Sequence edits in a nanobody designed against a Cnuibacter physcomitrellae toxin

The target was a toxin from Cnuibacter physcomitrellae, or possibly one domain of it.

Target sequence: MGRTYWVQSAAKHGVAREDVMHVVDRPELVIRDFDPPRPPSTGRVDLYVGHTADGTLLEVLLDVDAVAERVTVFHAMPLRRSIAERAIRMARERQ

Starting nanobody (VHH), numbered sequentially: DVQLQASGGGSVQAGGSLRLSCVASQNLSIFSVMGWYRQVPGSQRERVALILLGVTLLAGSVEGRFTISRDNAKNSIYLQMNNLKPEDSAVYYCRASDSRDYWGQGTQVTVSS

Co-folded model of the target and the binder:
């Protein structure tokens, strides 16, 4: 049983939780260790990029605590070009 | 409803080149995700190239040899394949996506040593 937590900032841009889960389940691109941990959390910050069921392309940031088997969604919004460019650069460098 | 028509496959000797084309029935600007995938019988379809909001990523195994591009005036995306190797032999599928996935019918690429 996975534990998914949601902080209030994840709803800031009006993205529904079911839309975020659709993206996480069917990502177009996943970049692990996208950002450094966000104190006080020590979790890995991962980026998920994908479509909602209605076709909106989202960027979703997850705080991943692998030891606690816990994932926290703290950011979700329509994908920005700058984030796509950074994600693609990181994916290319890590291949 | 969107239709994708893939073409340009064929047989070529190792070291050769091919250019695949994929023509869409609608303006490409409606798609935020486009790409090329390939499949060998008995394996899962693998991504070869991705265009995400106009930013491109090639799979590591083809980087430096393949190039993806698009021509909006012709509603087409292309895969230029240079320095082909036998392991590149596969059926190649183009993809475009918004809320739905659209796939081309596939075009066979066969590279002989």
């Amino acid at each position: 049983m996975g534990r998914t937590y949601w902080v209030q900032s994840a709803a800031k841009h009006g993205v529904a939780r079911e839309d975020v889960m659709h993206v996480v389940d069917r990502p177009e691109l996943v970049i692990r260790d996208f950002d450094p941990p966000r104190p006080p959390s020590t979790g890995r910050v991962d980026l998920y990029v994908g479509h909602t069921a209605d076709g909106t392309l989202l960027e979703v940031l997850l705080d991943v605590d692998a030891v606690a088997e816990r994932v926290t969604v703290f950011h979700a919004m329509p994908l920005r070009r700058s984030i796509a460019e950074r994600a693609i650069r990181m994916a290319r460098e890590r291949q | 409803d969107v239709q994708l028509q893939a073409s340009g496959g064929g047989s070529v000797q190792a070291g050769g080149s091919l250019r695949l084309s994929c023509v869409a029935s609608q303006n490409l600007s409606i798609f935020s995700v486009m790409g090329w995938y390939r499949q060998v019988p008995g394996s899962q379809r693998e991504r070869v190239a991705l265009i995400l909001l106009g930013v491109t990523l090639l799979a590591g195994s083809v980087e430096g040899r393949f190039t993806i591009s698009r021509d909006n005036a012709k509603n087409s995306i292309y895969l230029q394949m240079n320095n082909l190797k036998p392991e590149d032999s596969a059926v190649y599928y183009c993809r475009a996506s918004d809320s739905r996935d659209y796939w081309g019918q596939g075009t066979q690429v066969t590279v002989s040593s």

All structures and binding effects described here were computed, not measured.

In trial 1, the binder variant L52H+L53Y showed a large loss of predicted affinity against the starting design. In CDR2, L52 had rested against target V49, L57, L79 and A84, and L53 against target L57, L79 and R81. No reliable complex was obtained. Polar rings may have suited this largely hydrophobic patch poorly, although S97P, part of the same variant, also altered CDR3 near target E28 and H51.

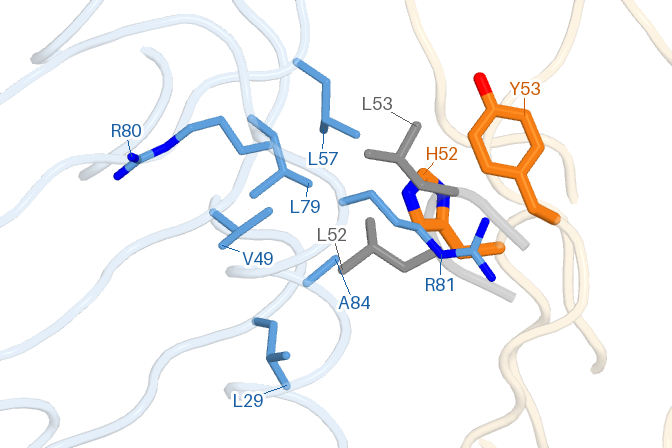
L52H and L53Y near target V49, L57, L79 and R81, with the variant superposed on the earlier pose (old side chains gray, new ones orange, target residues blue). Dashes in these pictures mark polar contacts in a single prediction; the discussion ignores those that don't recur across predictions.

When L50A+L57Y was put into the binder in trial 2, predicted affinity fell sharply. Binder L57 had lain against target I88, A91 and R92 on a helix, while L50 only grazed I88. The variant could not be placed with confidence. Tyrosine may have been too bulky for the helix face, or alanine may have removed support from CDR2.

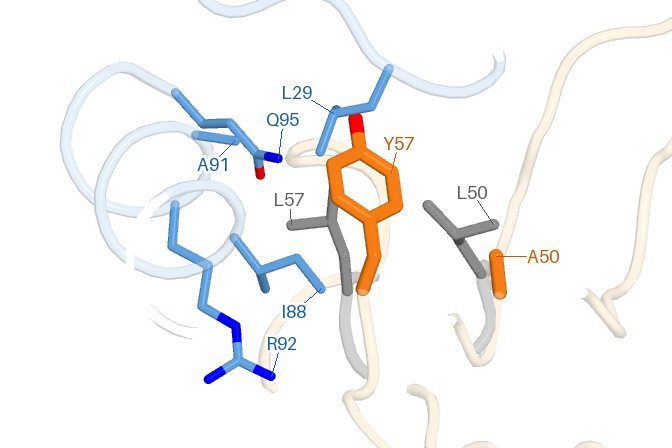
L57Y and L50A with target L29, I88, A91 and R92.

The V55T+A59F substitutions of trial 3 greatly reduced predicted affinity. Binder V55 had contacted target R81, E85 and I88, and A59 lay at the edge of the interface by target Q95. Threonine kept the shape of valine but added a hydroxyl, while phenylalanine added considerable bulk. With no dependable pose, neither edit could be singled out.

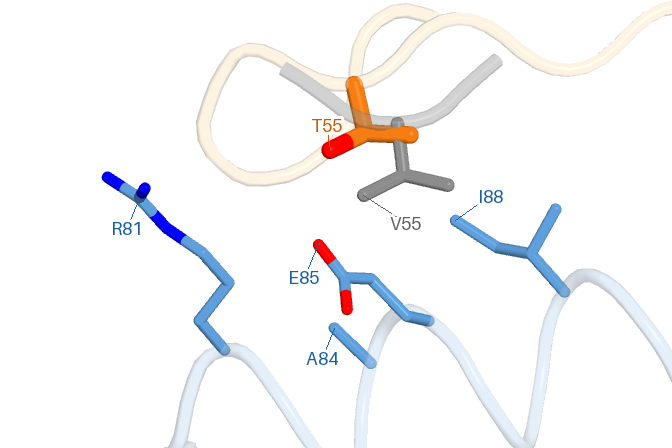
V55T with target R81, A84, E85 and I88.

In trial 4, R95K+D98N+S99G gave a gain in predicted affinity and became the best design so far. In CDR3, K95 kept the salt bridge that arginine had made with target E28. N98 lost a backbone hydrogen bond to target H51, and G99 gave up the contact of serine with target D54, lightly touching H51, T52 and G55 instead. The contacts did not explain the gain, although removing a negative charge near D54 or making the loop more flexible may have helped.

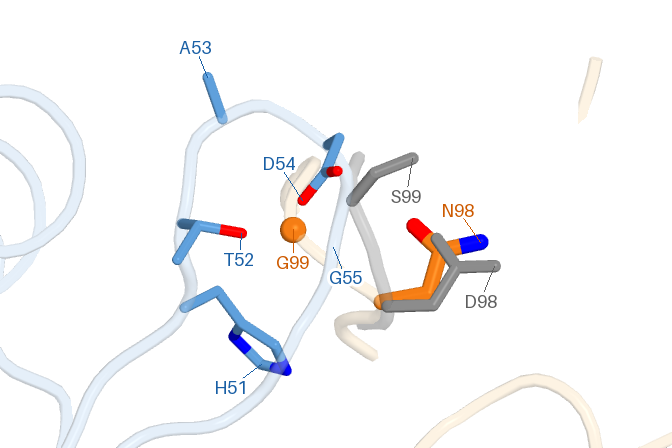
S99G and D98N beside target residues H51 to G55.

When V33S+K95Y was introduced in trial 5, predicted affinity dropped steeply. Binder V33, in CDR1, had sat against target E28, H51 and L57, and K95 had paired with E28. No trustworthy pose emerged. Serine offered less nonpolar surface and tyrosine could not form a salt bridge, so both edits plausibly undermined the contacts around E28.

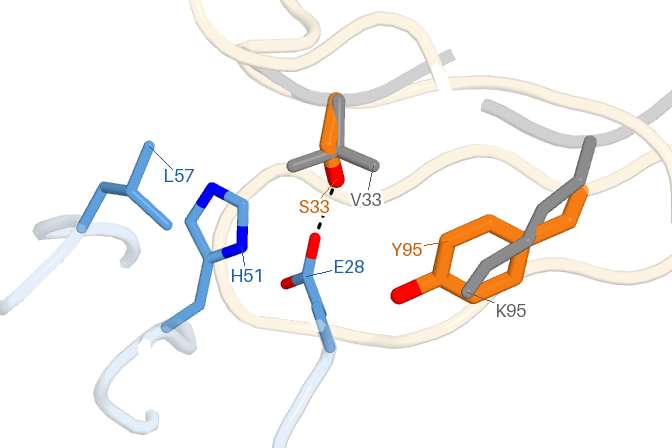
V33S and K95Y with target E28, H51 and L57.

The L52Q+L57Y substitutions of trial 6 markedly lowered predicted affinity. The binder leucines had covered target V49, L79 and A84 and target I88, A91 and R92, respectively, and without them the pose was uncertain. Glutamine would have brought a polar amide onto a nonpolar surface. L57Y had also featured in trial 2, however, so it may have contributed.

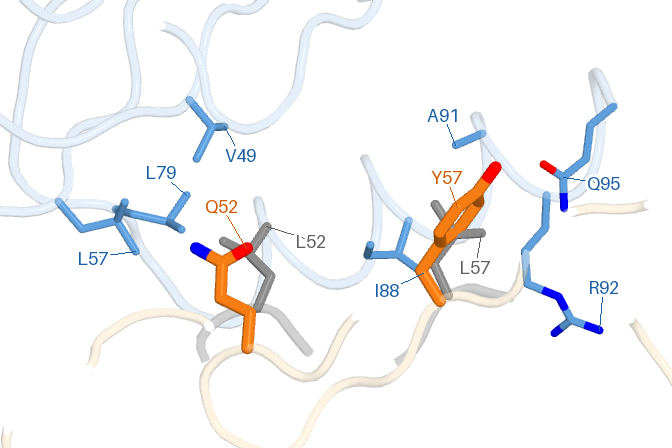
L52Q and L57Y near target V49, L79, I88 and R92, with the variant superposed on the earlier pose.

In trial 7, V55I+T56D+S97E brought a large predicted loss of affinity. Binder V55 and T56 had bordered target I88, and S97 had formed a hydrogen bond with target H51. The variant had no convincing placement. Glutamate at 97 would have stood near target E28, making charge repulsion one possible cause.

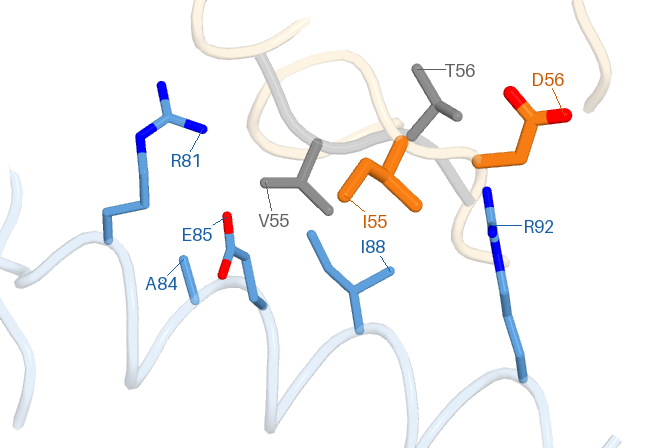
V55I and T56D with target R81, E85, I88 and R92.

When L53M+V55K+G99F was put into the binder in trial 8, predicted affinity held about level, and the edits were not kept. M53 exchanged contact with target L57 for R80, R81 and A84, retaining L79 and making a backbone hydrogen bond to R81. K55 still met target I88 and added a salt bridge with E85, while F99 lay against target D54. Backbone hydrogen bonds also appeared from binder T56 to target R92 and binder N98 to target H51. These positions evidently had room for larger side chains, but the added contacts brought no net benefit.

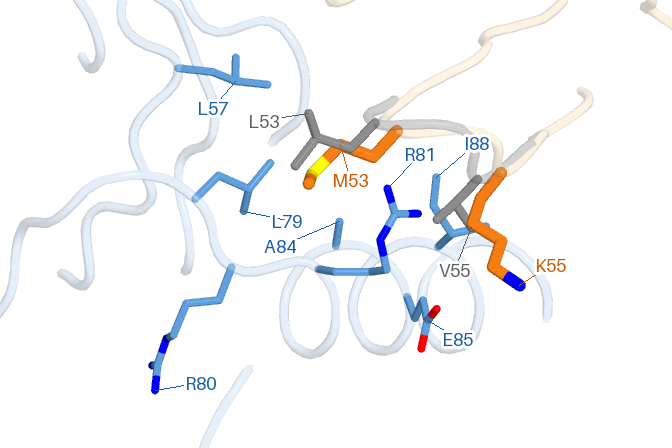
L53M and V55K with target L79, R81, E85 and I88.

The T56W+N98I+G99I substitutions of trial 9 strongly reduced predicted affinity. Binder T56 had only brushed target I88, and N98 and G99 had lightly touched the target loop around H51 and G55. No reliable pose was found. Adjacent branched isoleucines may have restricted CDR3, or tryptophan may have crowded the helix. Bulk at 99 was an insufficient explanation, given the tolerated phenylalanine.

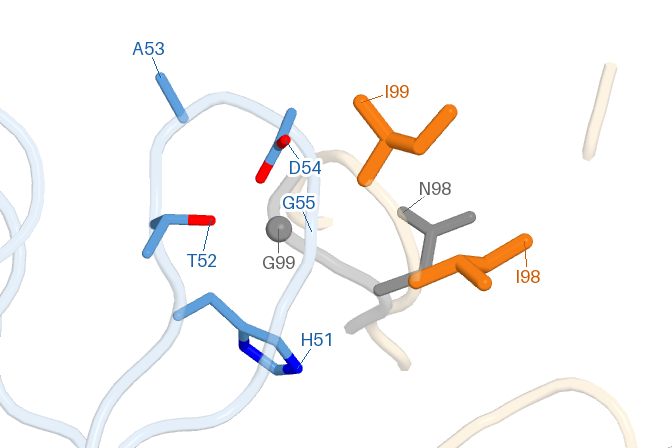
G99I and N98I beside target residues H51 to G55.

In trial 10, L52Y+G99Y showed a large loss of predicted affinity. Binder L52 had fitted against target V49, L79 and A84, whereas G99 made only glancing contacts, and the variant could not be positioned reliably. Because a similar ring had been accepted at 99 in trial 8, tyrosine at 52 was the likelier cause.

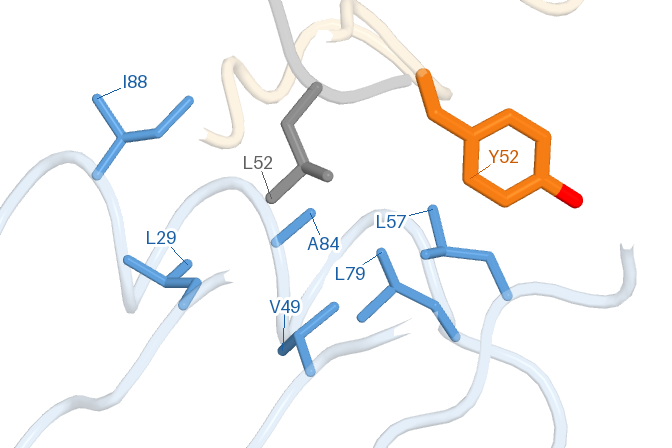
L52Y with target L29, V49, L57, L79, A84 and I88.

When L58I+N98R was introduced in trial 11, predicted affinity stayed about the same, and the best design so far was retained. Binder residue 58 kept its hydrogen bond to target Q95, as expected for a bond made through the backbone. R98 skimmed target H51, D54 and G55 without forming a salt bridge, and binder S32 lost a hydrogen bond to H51. Neither edited side chain appeared to bear much of the interface.

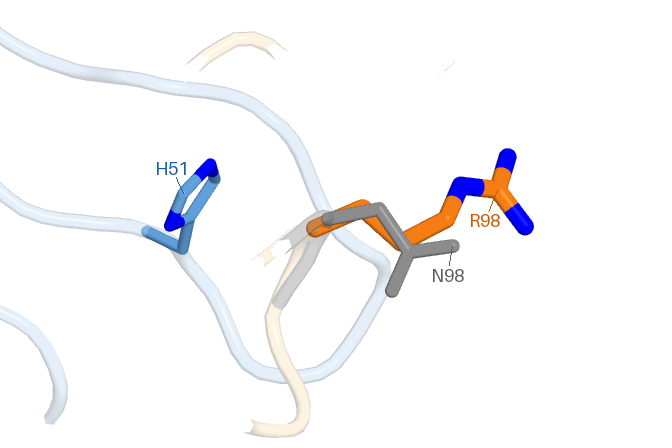
N98R with target H51.

The L53D+V55S substitutions of trial 12 enhanced predicted affinity and were carried forward as the best design so far. D53 traded nonpolar contact with target L57 and L79 for a salt bridge with target R81, and the smaller S55 retained contact with I88 alone. Binder L52 shifted from target L79 and A84 toward L29, now also meeting V49, L57 and I88, and binder T56 gained a backbone hydrogen bond to target R92. The charge pair and the reseating of CDR2 could both have helped, but the edits were not tested separately.

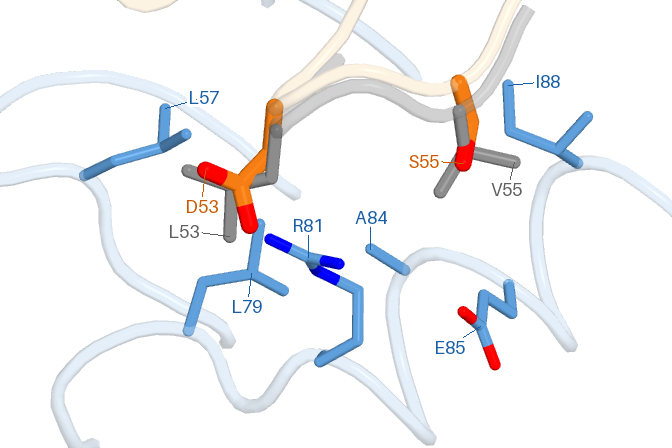
V55S and L53D with target L79, R81, E85 and I88.

In trial 13, L52Y+S55N+A59Q gave a large predicted loss of affinity. Binder L52 had nestled among target L29, V49, L57 and I88, with S55 against I88 and A59 near target Q95. All the replacements were larger, and no credible pose resulted. Crowding by tyrosine at 52 would have been consistent with trial 10.

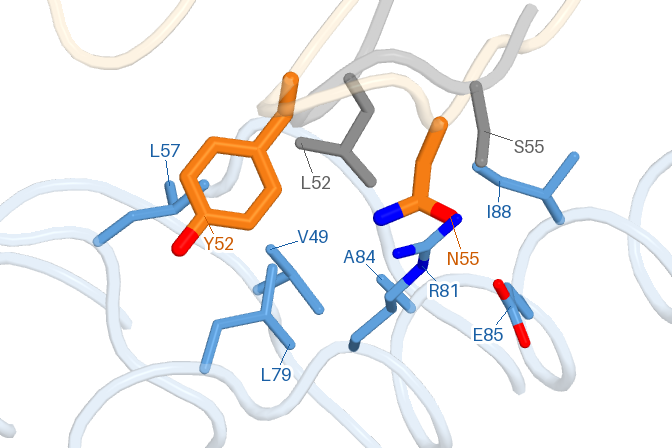
L52Y and S55N with target V49, L57, R81 and I88.

When S32Y+D101E was put into the binder in trial 14, predicted affinity fell considerably. Y32 made fuller contact with target L57 than serine had, but binder L52 lost its contact with target L29. E101 lacked the salt bridge that aspartate had made with target R26, yet remained close to the like-charged target E28. The longer acid thus seemed to keep the repulsion without the compensating attraction.

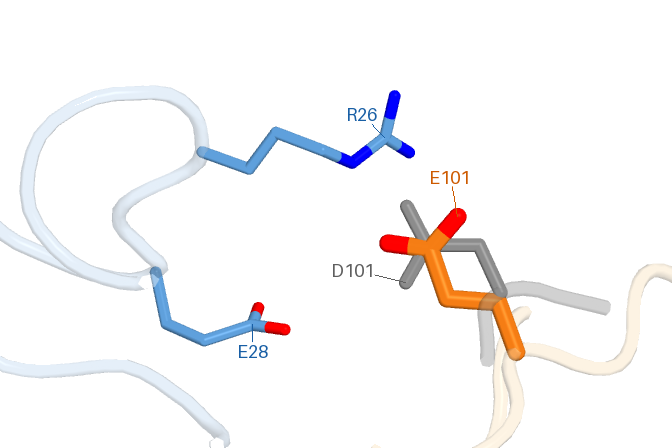
D101E with target R26 and E28.

The S97N+R100N substitutions of trial 15 greatly reduced predicted affinity. Binder S97 had formed hydrogen bonds with both target E28 and H51, whereas N97 engaged only H51. Binder V33 gained contact with target L57, but L52 again parted from target L29. The small hydroxyl probably fitted this site better than an amide. Residue 100 made no persistent target contact in either form, although losing its charge could have mattered indirectly.

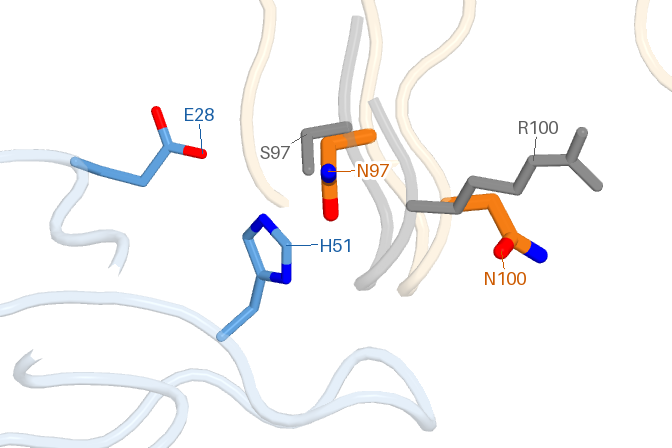
S97N and R100N with target E28 and H51.

In trial 16, L50A+G99L showed a large loss of predicted affinity. The binder adopted a different pose, in which A50 had lost the light contacts of leucine with target L29 and I88. L99 left the target loop around H51 for a hydrophobic patch including target W6, M21, V24, L62, V71 and V73. Leucine may have favored this other surface, but its new contacts did not appear to replace the original interface.

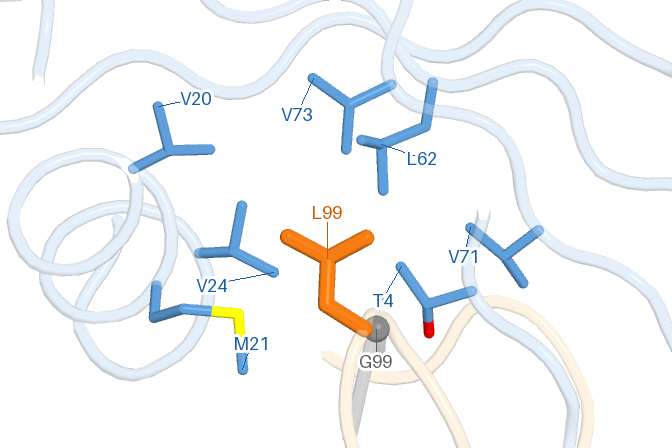
G99L near target M21, V24, L62 and V71, with the earlier binder superposed on the variant's pose.

When L52F+S97T+D101T was introduced in trial 17, predicted affinity dropped sharply. The edits touched the hydrophobic seat of binder L52, the hydrogen bonds of S97 to target E28 and H51, and the salt bridge of D101 with target R26. The pose became unreliable. Even a nonpolar ring may have fitted poorly at 52, although either threonine could also have been responsible.

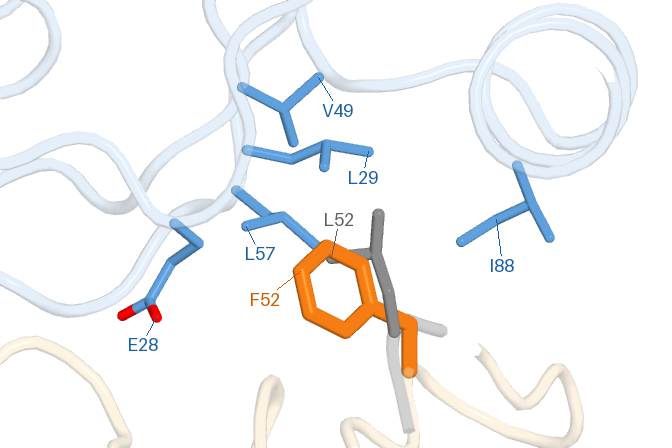
L52F near target L29, V49, L57 and I88, with the variant superposed on the earlier pose.

The L52Y+D53E+S55G substitutions of trial 18 markedly lowered predicted affinity. The binder moved to another site, where Y52 lay against target V24, Y48 and L62, E53 paired with target R32 instead of R81, and G55 grazed target V71. The relocation suggested that the altered CDR2 no longer matched its original site, in keeping with the other L52Y variants.

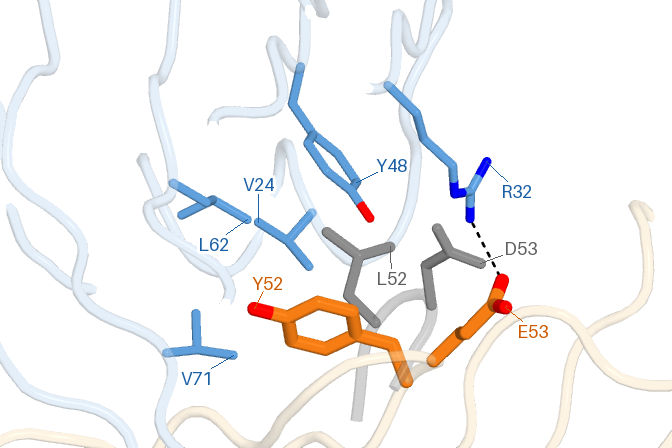
L52Y and D53E near target V24, R32, Y48 and L62, with the earlier binder superposed on the variant's pose.

In trial 19, V33F+A59T brought a large predicted loss of affinity. Binder V33 had contacted target E28 and H51, but F33 kept only E28, and binder L52 slid from target L29 toward L79. T59 remained as marginal to target Q95 as alanine had been. The larger ring at 33 was therefore the more plausible cause, perhaps by displacing the neighboring contacts.

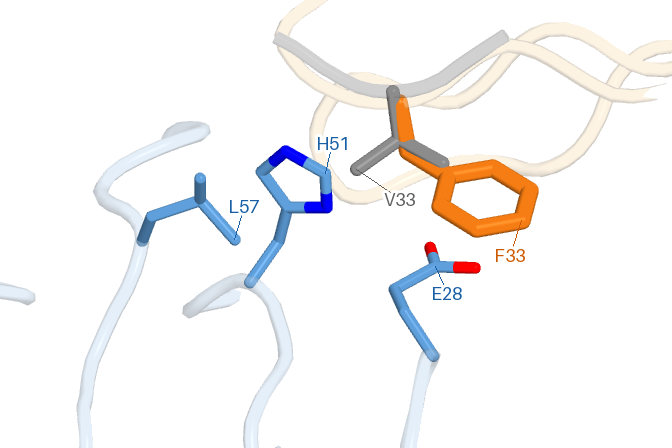
V33F with target E28, H51 and L57.

The best design overall was that of trial 12, carrying L53D+V55S+R95K+D98N+S99G. Its modelled interface was confident, and its predicted affinity was far above that of the starting design.

Final sequence: DVQLQASGGGSVQAGGSLRLSCVASQNLSIFSVMGWYRQVPGSQRERVALILDGSTLLAGSVEGRFTISRDNAKNSIYLQMNNLKPEDSAVYYCKASNGRDYWGQGTQVTVSS

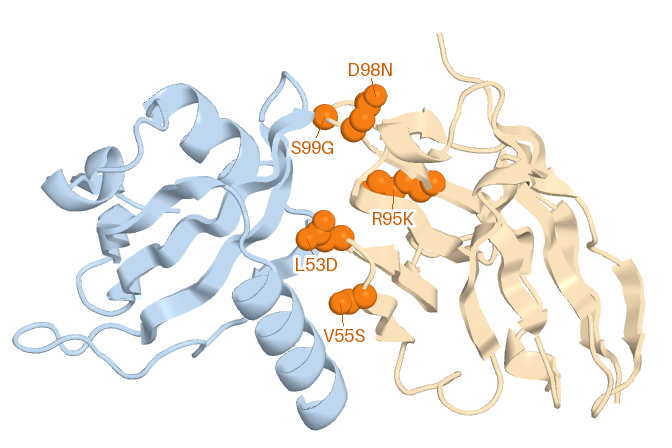
The final complex, with the target pale blue, the binder pale orange and side chains that differ from the start shown as orange spheres.

The predictions favored a compact aliphatic center: binder L52 against target L29, V49, L57 and I88, binder L57 against target I88, A91 and R92, and binder V33 against target E28 and H51. Around it they favored complementary charges, with binder D53 facing target R81, E63 facing R92, K95 facing E28 and the short D101 facing R26. A small hydroxyl at binder 97 linked target E28 and H51, and serine at 55 suited I88 when paired with D53. Hydrogen bonds involving backbone atoms joined binder R47, T56 and L58 to target E28, R92 and Q95, respectively.

Binder positions 58, 98 and 99 accepted some substitutions, although the best design had asparagine at 98 and glycine at 99. The predictions disfavored variants with aromatic or polar residues at 52, tyrosine at 57, alanine at 50, or replacements of V33, S97 or D101, as well as those that moved the binder to another surface. Because every trial combined edits, these preferences were inferences from patterns, with the most consistent support for keeping L52 and S97.